Substitutions in a nanobody designed against a hemerythrin-like protein

The target was a hemerythrin-like domain-containing protein from Salinicoccus, possibly a single domain of it.

Target sequence: MDNLPLDDYSAHGNLHDEILGGAEEQLESMKTLLNKLEHKELADEMESFIEYVEERVLGHFDEEETSSGLYDRAVGREPALHDKVQGLKRDHELIRMMVGRMKEELSKDEVDFQKLIDHSVSIILVDELHSRDEENLLLGGGE

Starting nanobody, numbered sequentially along the chain: DVQLQASGGGSVQAGGSLRLSCVASQNIEDFDWMGWYRQVPGSQRERVALITKRRISYAGSVEGRFTISRDNAKNSIYLQMNNLKPEDSAVYYCRASFDRAYWGQGTQVTVSS

Backbone model:
Amino acid sequence: MDNLPLDDYSAHGNLHDEILGGAEEQLESMKTLLNKLEHKELADEMESFIEYVEERVLGHFDEEETSSGLYDRAVGREPALHDKVQGLKRDHELIRMMVGRMKEELSKDEVDFQKLIDHSVSIILVDELHSRDEENLLLGGGE
Amino acid sequence: DVQLQASGGGSVQAGGSLRLSCVASQNIEDFDWMGWYRQVPGSQRERVALITKRRISYAGSVEGRFTISRDNAKNSIYLQMNNLKPEDSAVYYCRASFDRAYWGQGTQVTVSS
């Protein structure tokens, strides 16, 4: 994964689209397995989805939150962005919470797979909305 | 700063056994999930075994032959690998996750026929 340059609107958007696309592919596989009632295979795919999110999505969030990362640099250039950056960090925490809930649910004796699908859809939607806000607020992007 | 150190790899004849160890730099009760993964050159890493606070799961190819375990007092997880086959040859990694994923360095397992 090449994270340079994070401040470039186009490069940031391309990286995020790649990450999101990988998560969306896994979501479609999980929906298919749910429809086929293949619960053992579905649990395995859910584990892989969580691993992908932790590695790619949450890893990217960590890079943005580091000292001298995207958020520090944005506030350093424009201190008025402080409150907006706090909102963006809140989005990160919501996704972390949803991942935690998925891990908890998968650890139960009787797993509610629809709840896991619902959380997976929610993670993808929040991340998509978050990325657009991030680009618009911090990188001067289009829409 | 989480550090994971995997060890216990080596060479063994088919049908043999090995035990891998992974020592964490912090209390492993802090992690949601831990597990063992393996990788053959040119392929993606695959999950071999997963251990959570309440559940253990295995890849189908190793079920019945491998056993993951945890020792909280030693901040360690283990992978007991029995009835090893040449297709089990790989670099084995331990993984832990809480706020993000953390990986250990790999340990080589080589099984000869």
């Amino acid at each position: 994964m090449d994270n340079l340059p994070l401040d470039d609107y186009s490069a940031h958007g391309n990286l995020h689209d790649e990450i999101l696309g990988g998560a969306e592919e896994q979501l479609e596989s999980m929906k298919t397995l749910l429809n086929k009632l293949e619960h053992k295979e579905l649990a395995d795919e859910m584990e892989s989805f969580i691993e992908y999110v932790e590695e790619r999505v949450l890893g990217h969030f960590d890079e943005e939150e580091t000292s001298s990362g995207l958020y520090d640099r944005a506030v350093g250039r424009e201190p008025a962005l402080h409150d907006k950056v706090q909102g963006l960090k809140r989005d990160h925490e919501l996704i972390r919470m949803m991942v935690g809930r998925m891990k908890e649910e998968l650890s139960k004796d009787e797993v509610d797979f629809q709840k896991l699908i619902d959380h997976s859809v929610s993670i993808i939607l929040v991340d998509e909305l978050h990325s657009r806000d991030e680009e618009n607020l911090l990188l001067g992007g289009g829409e | 700063d989480v550090q994971l150190q995997a060890s216990g790899g080596g060479s063994v004849q088919a049908g043999g056994s090995l035990r891998l160890s992974c020592v964490a730099s912090q209390n492993i009760e802090d992690f949601d999930w831990m597990g063992w993964y393996r990788q053959v050159p040119g392929s993606q890493r695959e999950r071999v075994a997963l251990i959570t606070k309440r559940r253990i799961s295995y890849a189908g190819s190793v079920e019945g032959r491998f056993t993951i375990s945890r020792d909280n007092a030693k901040n360690s997880i283990y992978l007991q690998m029995n009835n090893l086959k040449p297709e089990d040859s790989a670099v084995y990694y331990c993984r832990a996750s809480f706020d993000r994923a953390y990986w250990g360095q790999g340990t080589q397992v080589t099984v000869s026929s």

Every structure and binding effect described here was predicted by computation, not measured.

The first mutant was S97Q, in the binder's CDR3, where the serine hydrogen-bonded to target E54 and K103. It was predicted to perform far worse than its parent, the starting design. No reliable bound structure emerged. Glutamine can also form hydrogen bonds, so its extra length was the likelier problem.

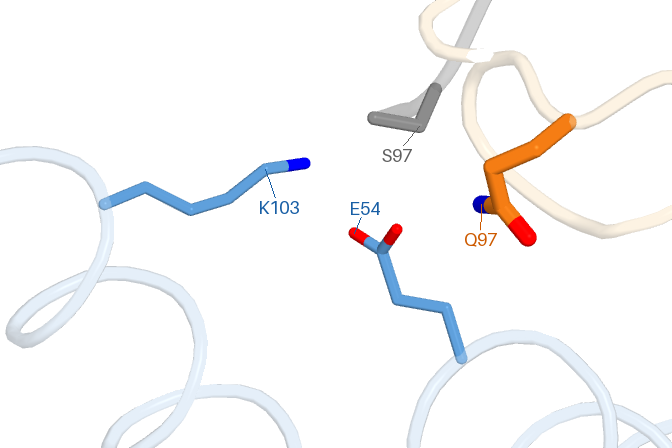
S97Q beside target E54 and K103, with the old side chain in gray, the new one in orange and target residues in blue. Only one of the repeated predictions is pictured each time, with dashes for its possible hydrogen bonds; the text goes by what most predictions agree on, which may be fewer bonds.

R54Y/S97H changed the same serine along with R54 in CDR2, which only brushed target S107, K108 and D109. Next to the parent, this mutant was expected to bind far worse. Its placement on the target was uncertain, and either new ring could have been responsible.

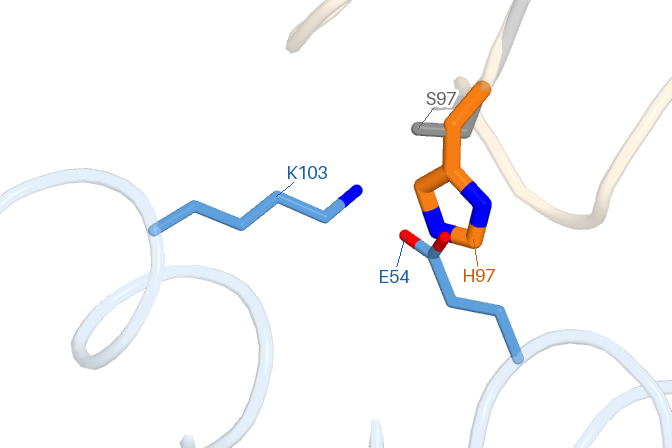
S97H laid onto the parent's pose, with target E54 and K103.

In D32G/F98Y, the CDR1 aspartate had lain against target K103 in a salt bridge, while the CDR3 phenylalanine had grazed target E54 and K103. The mutant lost much of its predicted affinity. No convincing complex formed. Glycine gives up the charge pair and can loosen a loop, but its effect could not be separated from the tyrosine's.

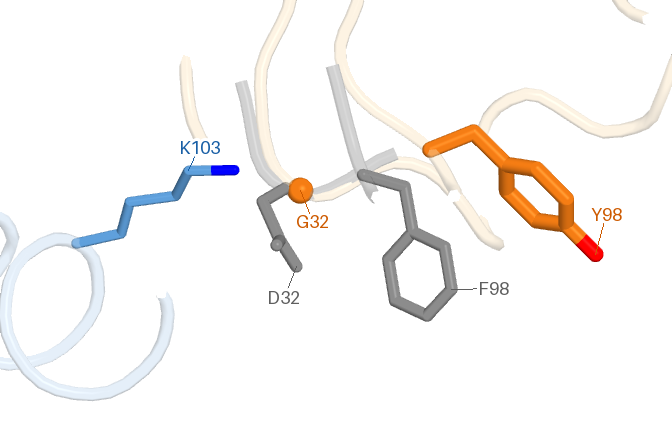
D32G/F98Y laid onto the parent's pose, with target K103.

S57G/R95K replaced a CDR2 serine hydrogen-bonded to target E47 and a CDR3 arginine that rested on target E51 and formed a salt bridge with target E54. All told, it bound far more weakly in the prediction. Its position was unresolved. The missing hydroxyl may have mattered, as may the exchange of arginine's broad, flat guanidinium group for lysine's single amine.

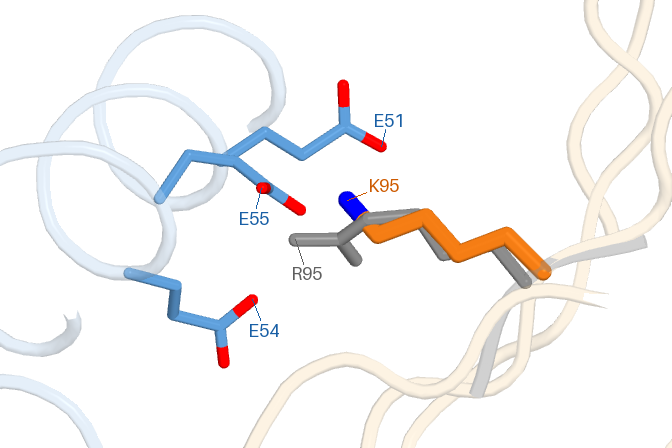
R95K with target E51, E54 and E55.

S97H was then made alone, again replacing the serine that linked target E54 and K103. Its computed performance was far below the parent's, with no dependable binding mode. Histidine was therefore enough to account for the R54Y/S97H result, leaving the tyrosine's effect unknown. Like glutamine, it probably needed more room than the site offered.

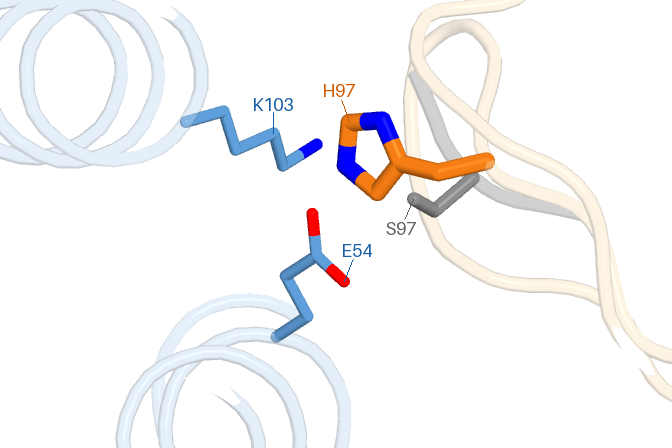
S97H laid onto the parent's pose, with target E54 and K103.

S57R/D99N changed the serine bonded to target E47 and a CDR3 aspartate lying at the fringe of target L58 and R96. Compared with the parent, it was predicted to bind better, and it became the new parent. Binder R57 lay along target E47 in a salt bridge, while N99 remained peripheral. Elsewhere, binder R55 settled against target S107, and binder E63 lost its salt bridge to target K40. Both substitutions made the binder more positive, which plausibly suited this glutamate-rich surface, although neither was tested alone.

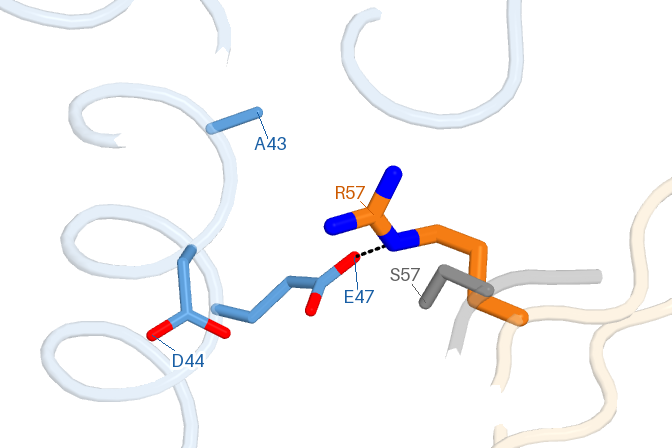
S57R with target A43, D44 and E47.

W33R/T52S altered a CDR1 tryptophan nestled against target E47, I50, K103 and L106, and a CDR2 threonine hydrogen-bonded to target S107. Modelled affinity fell sharply, and the mutant could not be placed reliably. Serine keeps threonine's hydroxyl, so suspicion fell mainly on the arginine, which would replace a broad nonpolar ring with a positive charge near target K103. The pair could not prove this.

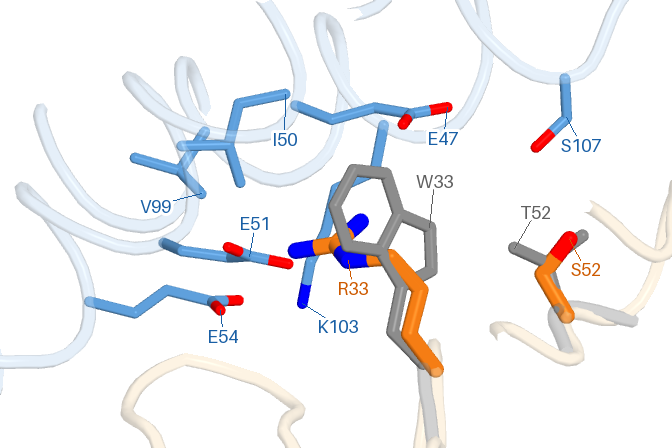
W33R/T52S laid onto the parent's pose, with target E47, I50, E51, E54, V99, K103 and S107.

S97F/R100K combined two CDR3 substitutions, at the serine bonded to target E54 and K103 and the arginine paired with target D62. Overall, it was expected to bind far more weakly. No trustworthy arrangement was found. A bulky phenylalanine fitted the emerging picture of a cramped position 97, though the lysine may also have contributed.

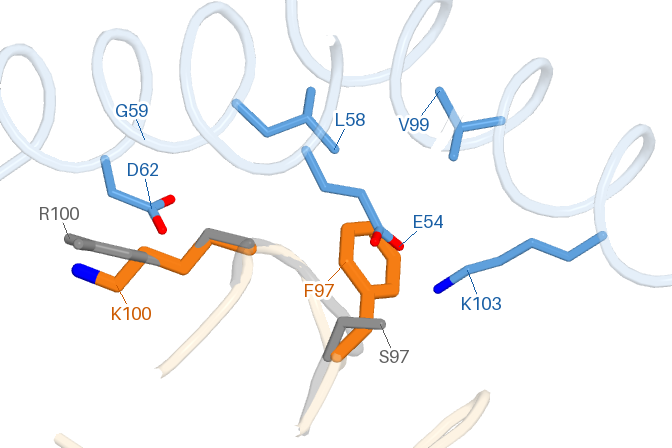
S97F/R100K laid onto the parent's pose, with target E54, L58, G59, D62, V99 and K103.

F98M replaced a CDR3 ring that had only glancing contact with target K103. In the prediction it performed on par with the parent, which was kept. M98 hydrogen-bonded to target K103 through its backbone, an interaction that needs no particular side chain. The aromatic ring was apparently dispensable.

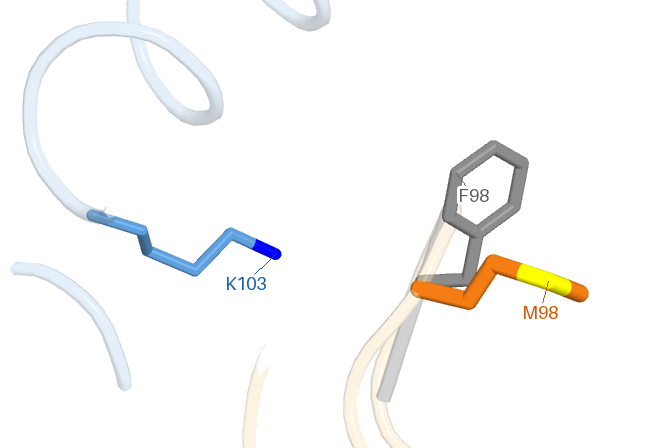
F98M with target K103.

R95N/N99H exchanged the arginine engaging target E51 and E54, and the asparagine skirting target L58 and R96. Relative to the parent, computed binding was far worse, and the complex was ill defined. Asparagine has neither the charge nor the reach of R95, which seemed the likelier cause, but the histidine could not be excluded.

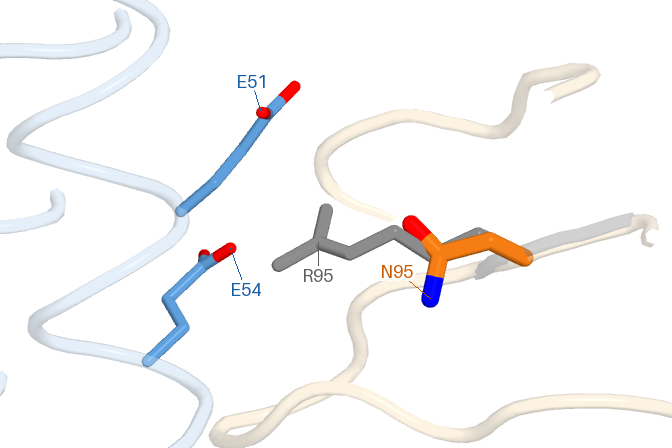
R95N laid onto the parent's pose, with target E51 and E54.

R57M/R100T removed the binder arginines that formed salt bridges with target E47 and D62, respectively. The mutant suffered a large loss of predicted affinity and had no credible bound position. Giving up positive charge at both sites may have been costly against an acidic surface, and methionine could not replace even the original serine's hydrogen bond to target E47.

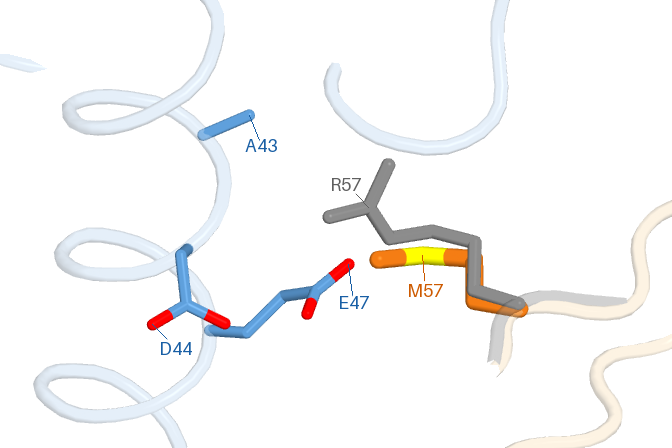
R57M laid onto the parent's pose, with target A43, D44 and E47.

E29S changed a CDR1 glutamate that made no lasting contact with the target. All told, it was predicted to bind more strongly, and it became the parent. The serine made no lasting contact either, but binder N99 now rested on target R96, and binder D32 sat near the like-charged target E54. These contacts did not clearly explain the gain. Less long-range repulsion from the acidic target, or a shift in the loop, might have done so.

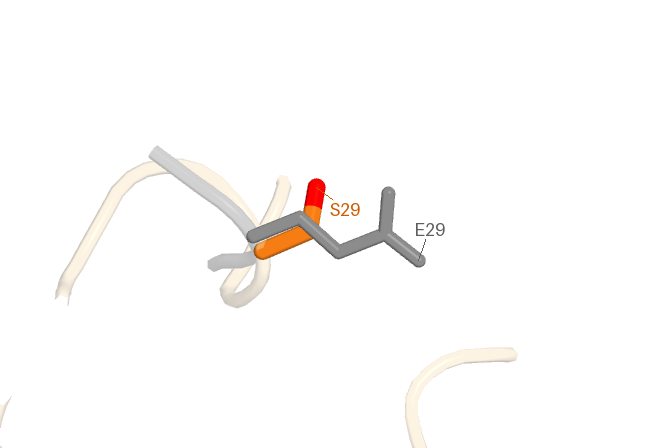
E29S, with no target residue close enough to be drawn.

In R54M/N99S, the binder's arginine had by now formed a salt bridge with target E104 and both touched and hydrogen-bonded to target S107, while its asparagine lay on target R96. Modelled performance matched the parent's, and neither substitution was kept. M54 still leaned on target S107, the S99 backbone hydrogen-bonded to target E54, and binder R47 gained a hydrogen bond to target S48. Either the lost interactions were worth little or the new ones offset them.

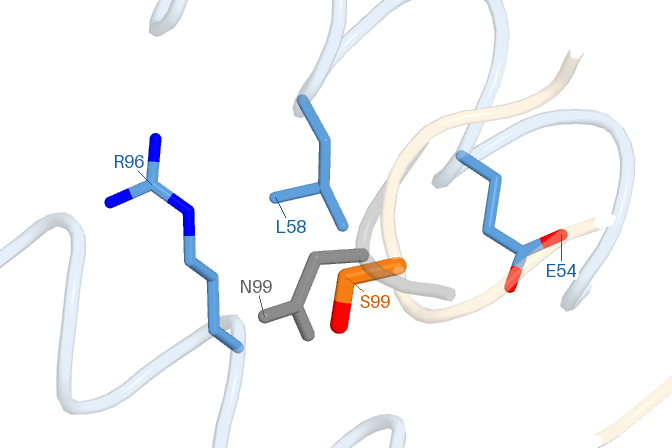
N99S with target E54, L58 and R96.

M34L/R100T paired a CDR1 methionine that had no persistent target contact with the arginine lying against target D62 in a salt bridge. Next to the parent, it was expected to bind better, and both substitutions were carried forward. L34 stayed off the interface, and T100 hydrogen-bonded to target D62. Binder N99 gained contact with target L58 and a backbone hydrogen bond to target E54, while binder W33 lost touch with target L106. The shorter threonine may have let CDR3 sit closer, or leucine may have adjusted the nanobody's core. The result also pointed to R57M as the main liability in R57M/R100T, although the surrounding sequence differed.

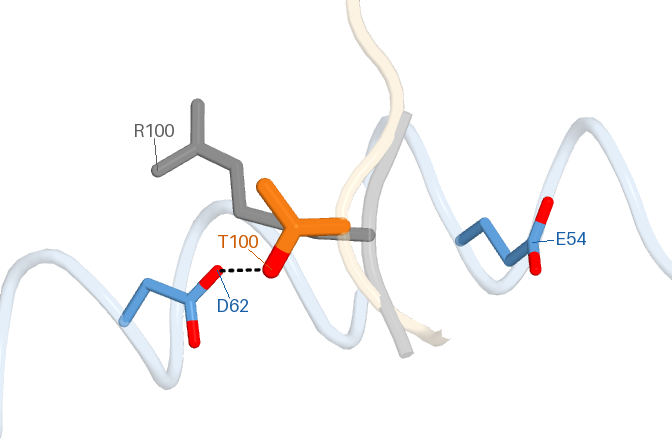
R100T with target E54 and D62.

L50V shortened a CDR2 leucine that pressed against target E47. The mutant lost predicted affinity and was set aside. Valine made no stable target contact, and although binder W33 gained a hydrogen bond to target E51, binder R54 lost its bond to target S107. Leucine's extra length was probably needed to cover the nonpolar stem of the glutamate.

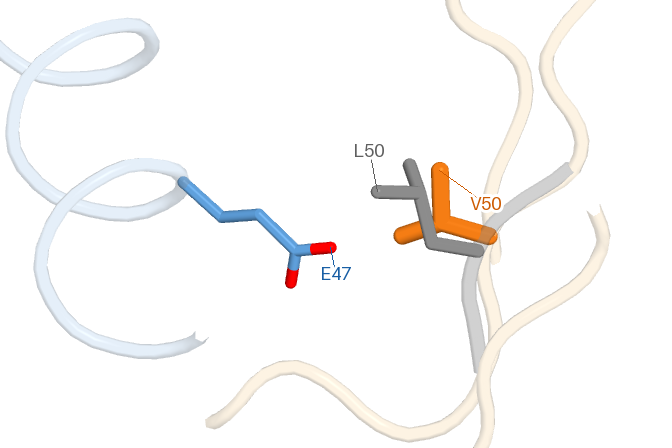
L50V with target E47.

R55N replaced a CDR2 arginine that touched target S107 and hydrogen-bonded to the backbone of target K108. On balance, it bound no differently in the prediction, and the parent stayed. N55 bonded to the backbone of target S107 instead. A polar group able to reach the main chain at the end of this helix seemed sufficient.

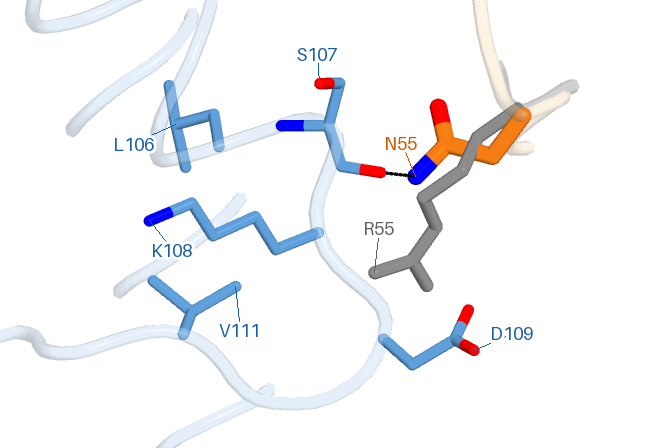
R55N with target L106, S107, K108, D109 and V111.

D32I/R95K changed the aspartate that lay near target E54 and paired with target K103, together with the arginine engaging target E51 and E54. It was predicted to perform far worse than the parent, with no reliable complex. Isoleucine would remove any repulsion from target E54, but also the salt bridge to K103. Both positions had featured in earlier large losses, always alongside another substitution, so the blame could not be divided.

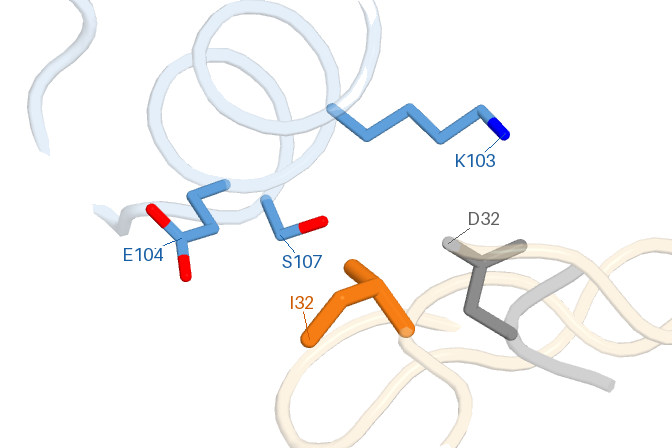
D32I with target K103, E104 and S107.

The best design overall carried E29S/M34L/S57R/D99N/R100T. It had a confidently modelled interface and was predicted to bind far better than the starting nanobody.

Final sequence: DVQLQASGGGSVQAGGSLRLSCVASQNISDFDWLGWYRQVPGSQRERVALITKRRIRYAGSVEGRFTISRDNAKNSIYLQMNNLKPEDSAVYYCRASFNTAYWGQGTQVTVSS

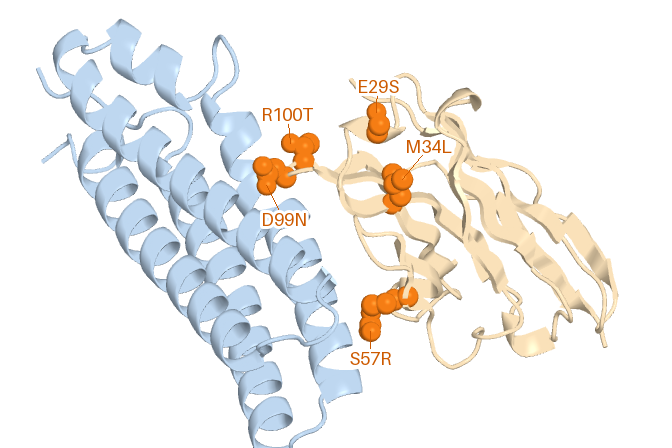
The final complex, with the target in pale blue, the binder in pale orange and the side chains that differed from the start as orange spheres.

The predictions favored a binder that met the target's acidic helical face with long basic side chains and polar groups. In the final model, binder R57 paired with target D44 and E47, and R95 with target E54. Framework residues also took part, though they were never varied: binder R47 formed salt bridges with target E47 and E51, while Y37 and W103 hydrogen-bonded to target E51 and E55, respectively. Binder W33 covered target I50 and the neighboring charged side chains, L50 covered target E47, and D32 supplied an acidic partner for target K103.

The clearest predicted preferences were for small, polar serine at binder position 97 and leucine over valine at 50. Paired substitutions suggested keeping D32, W33, R57 and R95. Binder positions 54, 55, 98 and 99 appeared more forgiving, and a short hydroxyl side chain at 100 could serve target D62. The predictions also favored dropping the acidic residue at 29, outside the interface. They argued against enlarging position 97, shortening position 50, or stripping the binder of its partners for target E47, E54 and K103.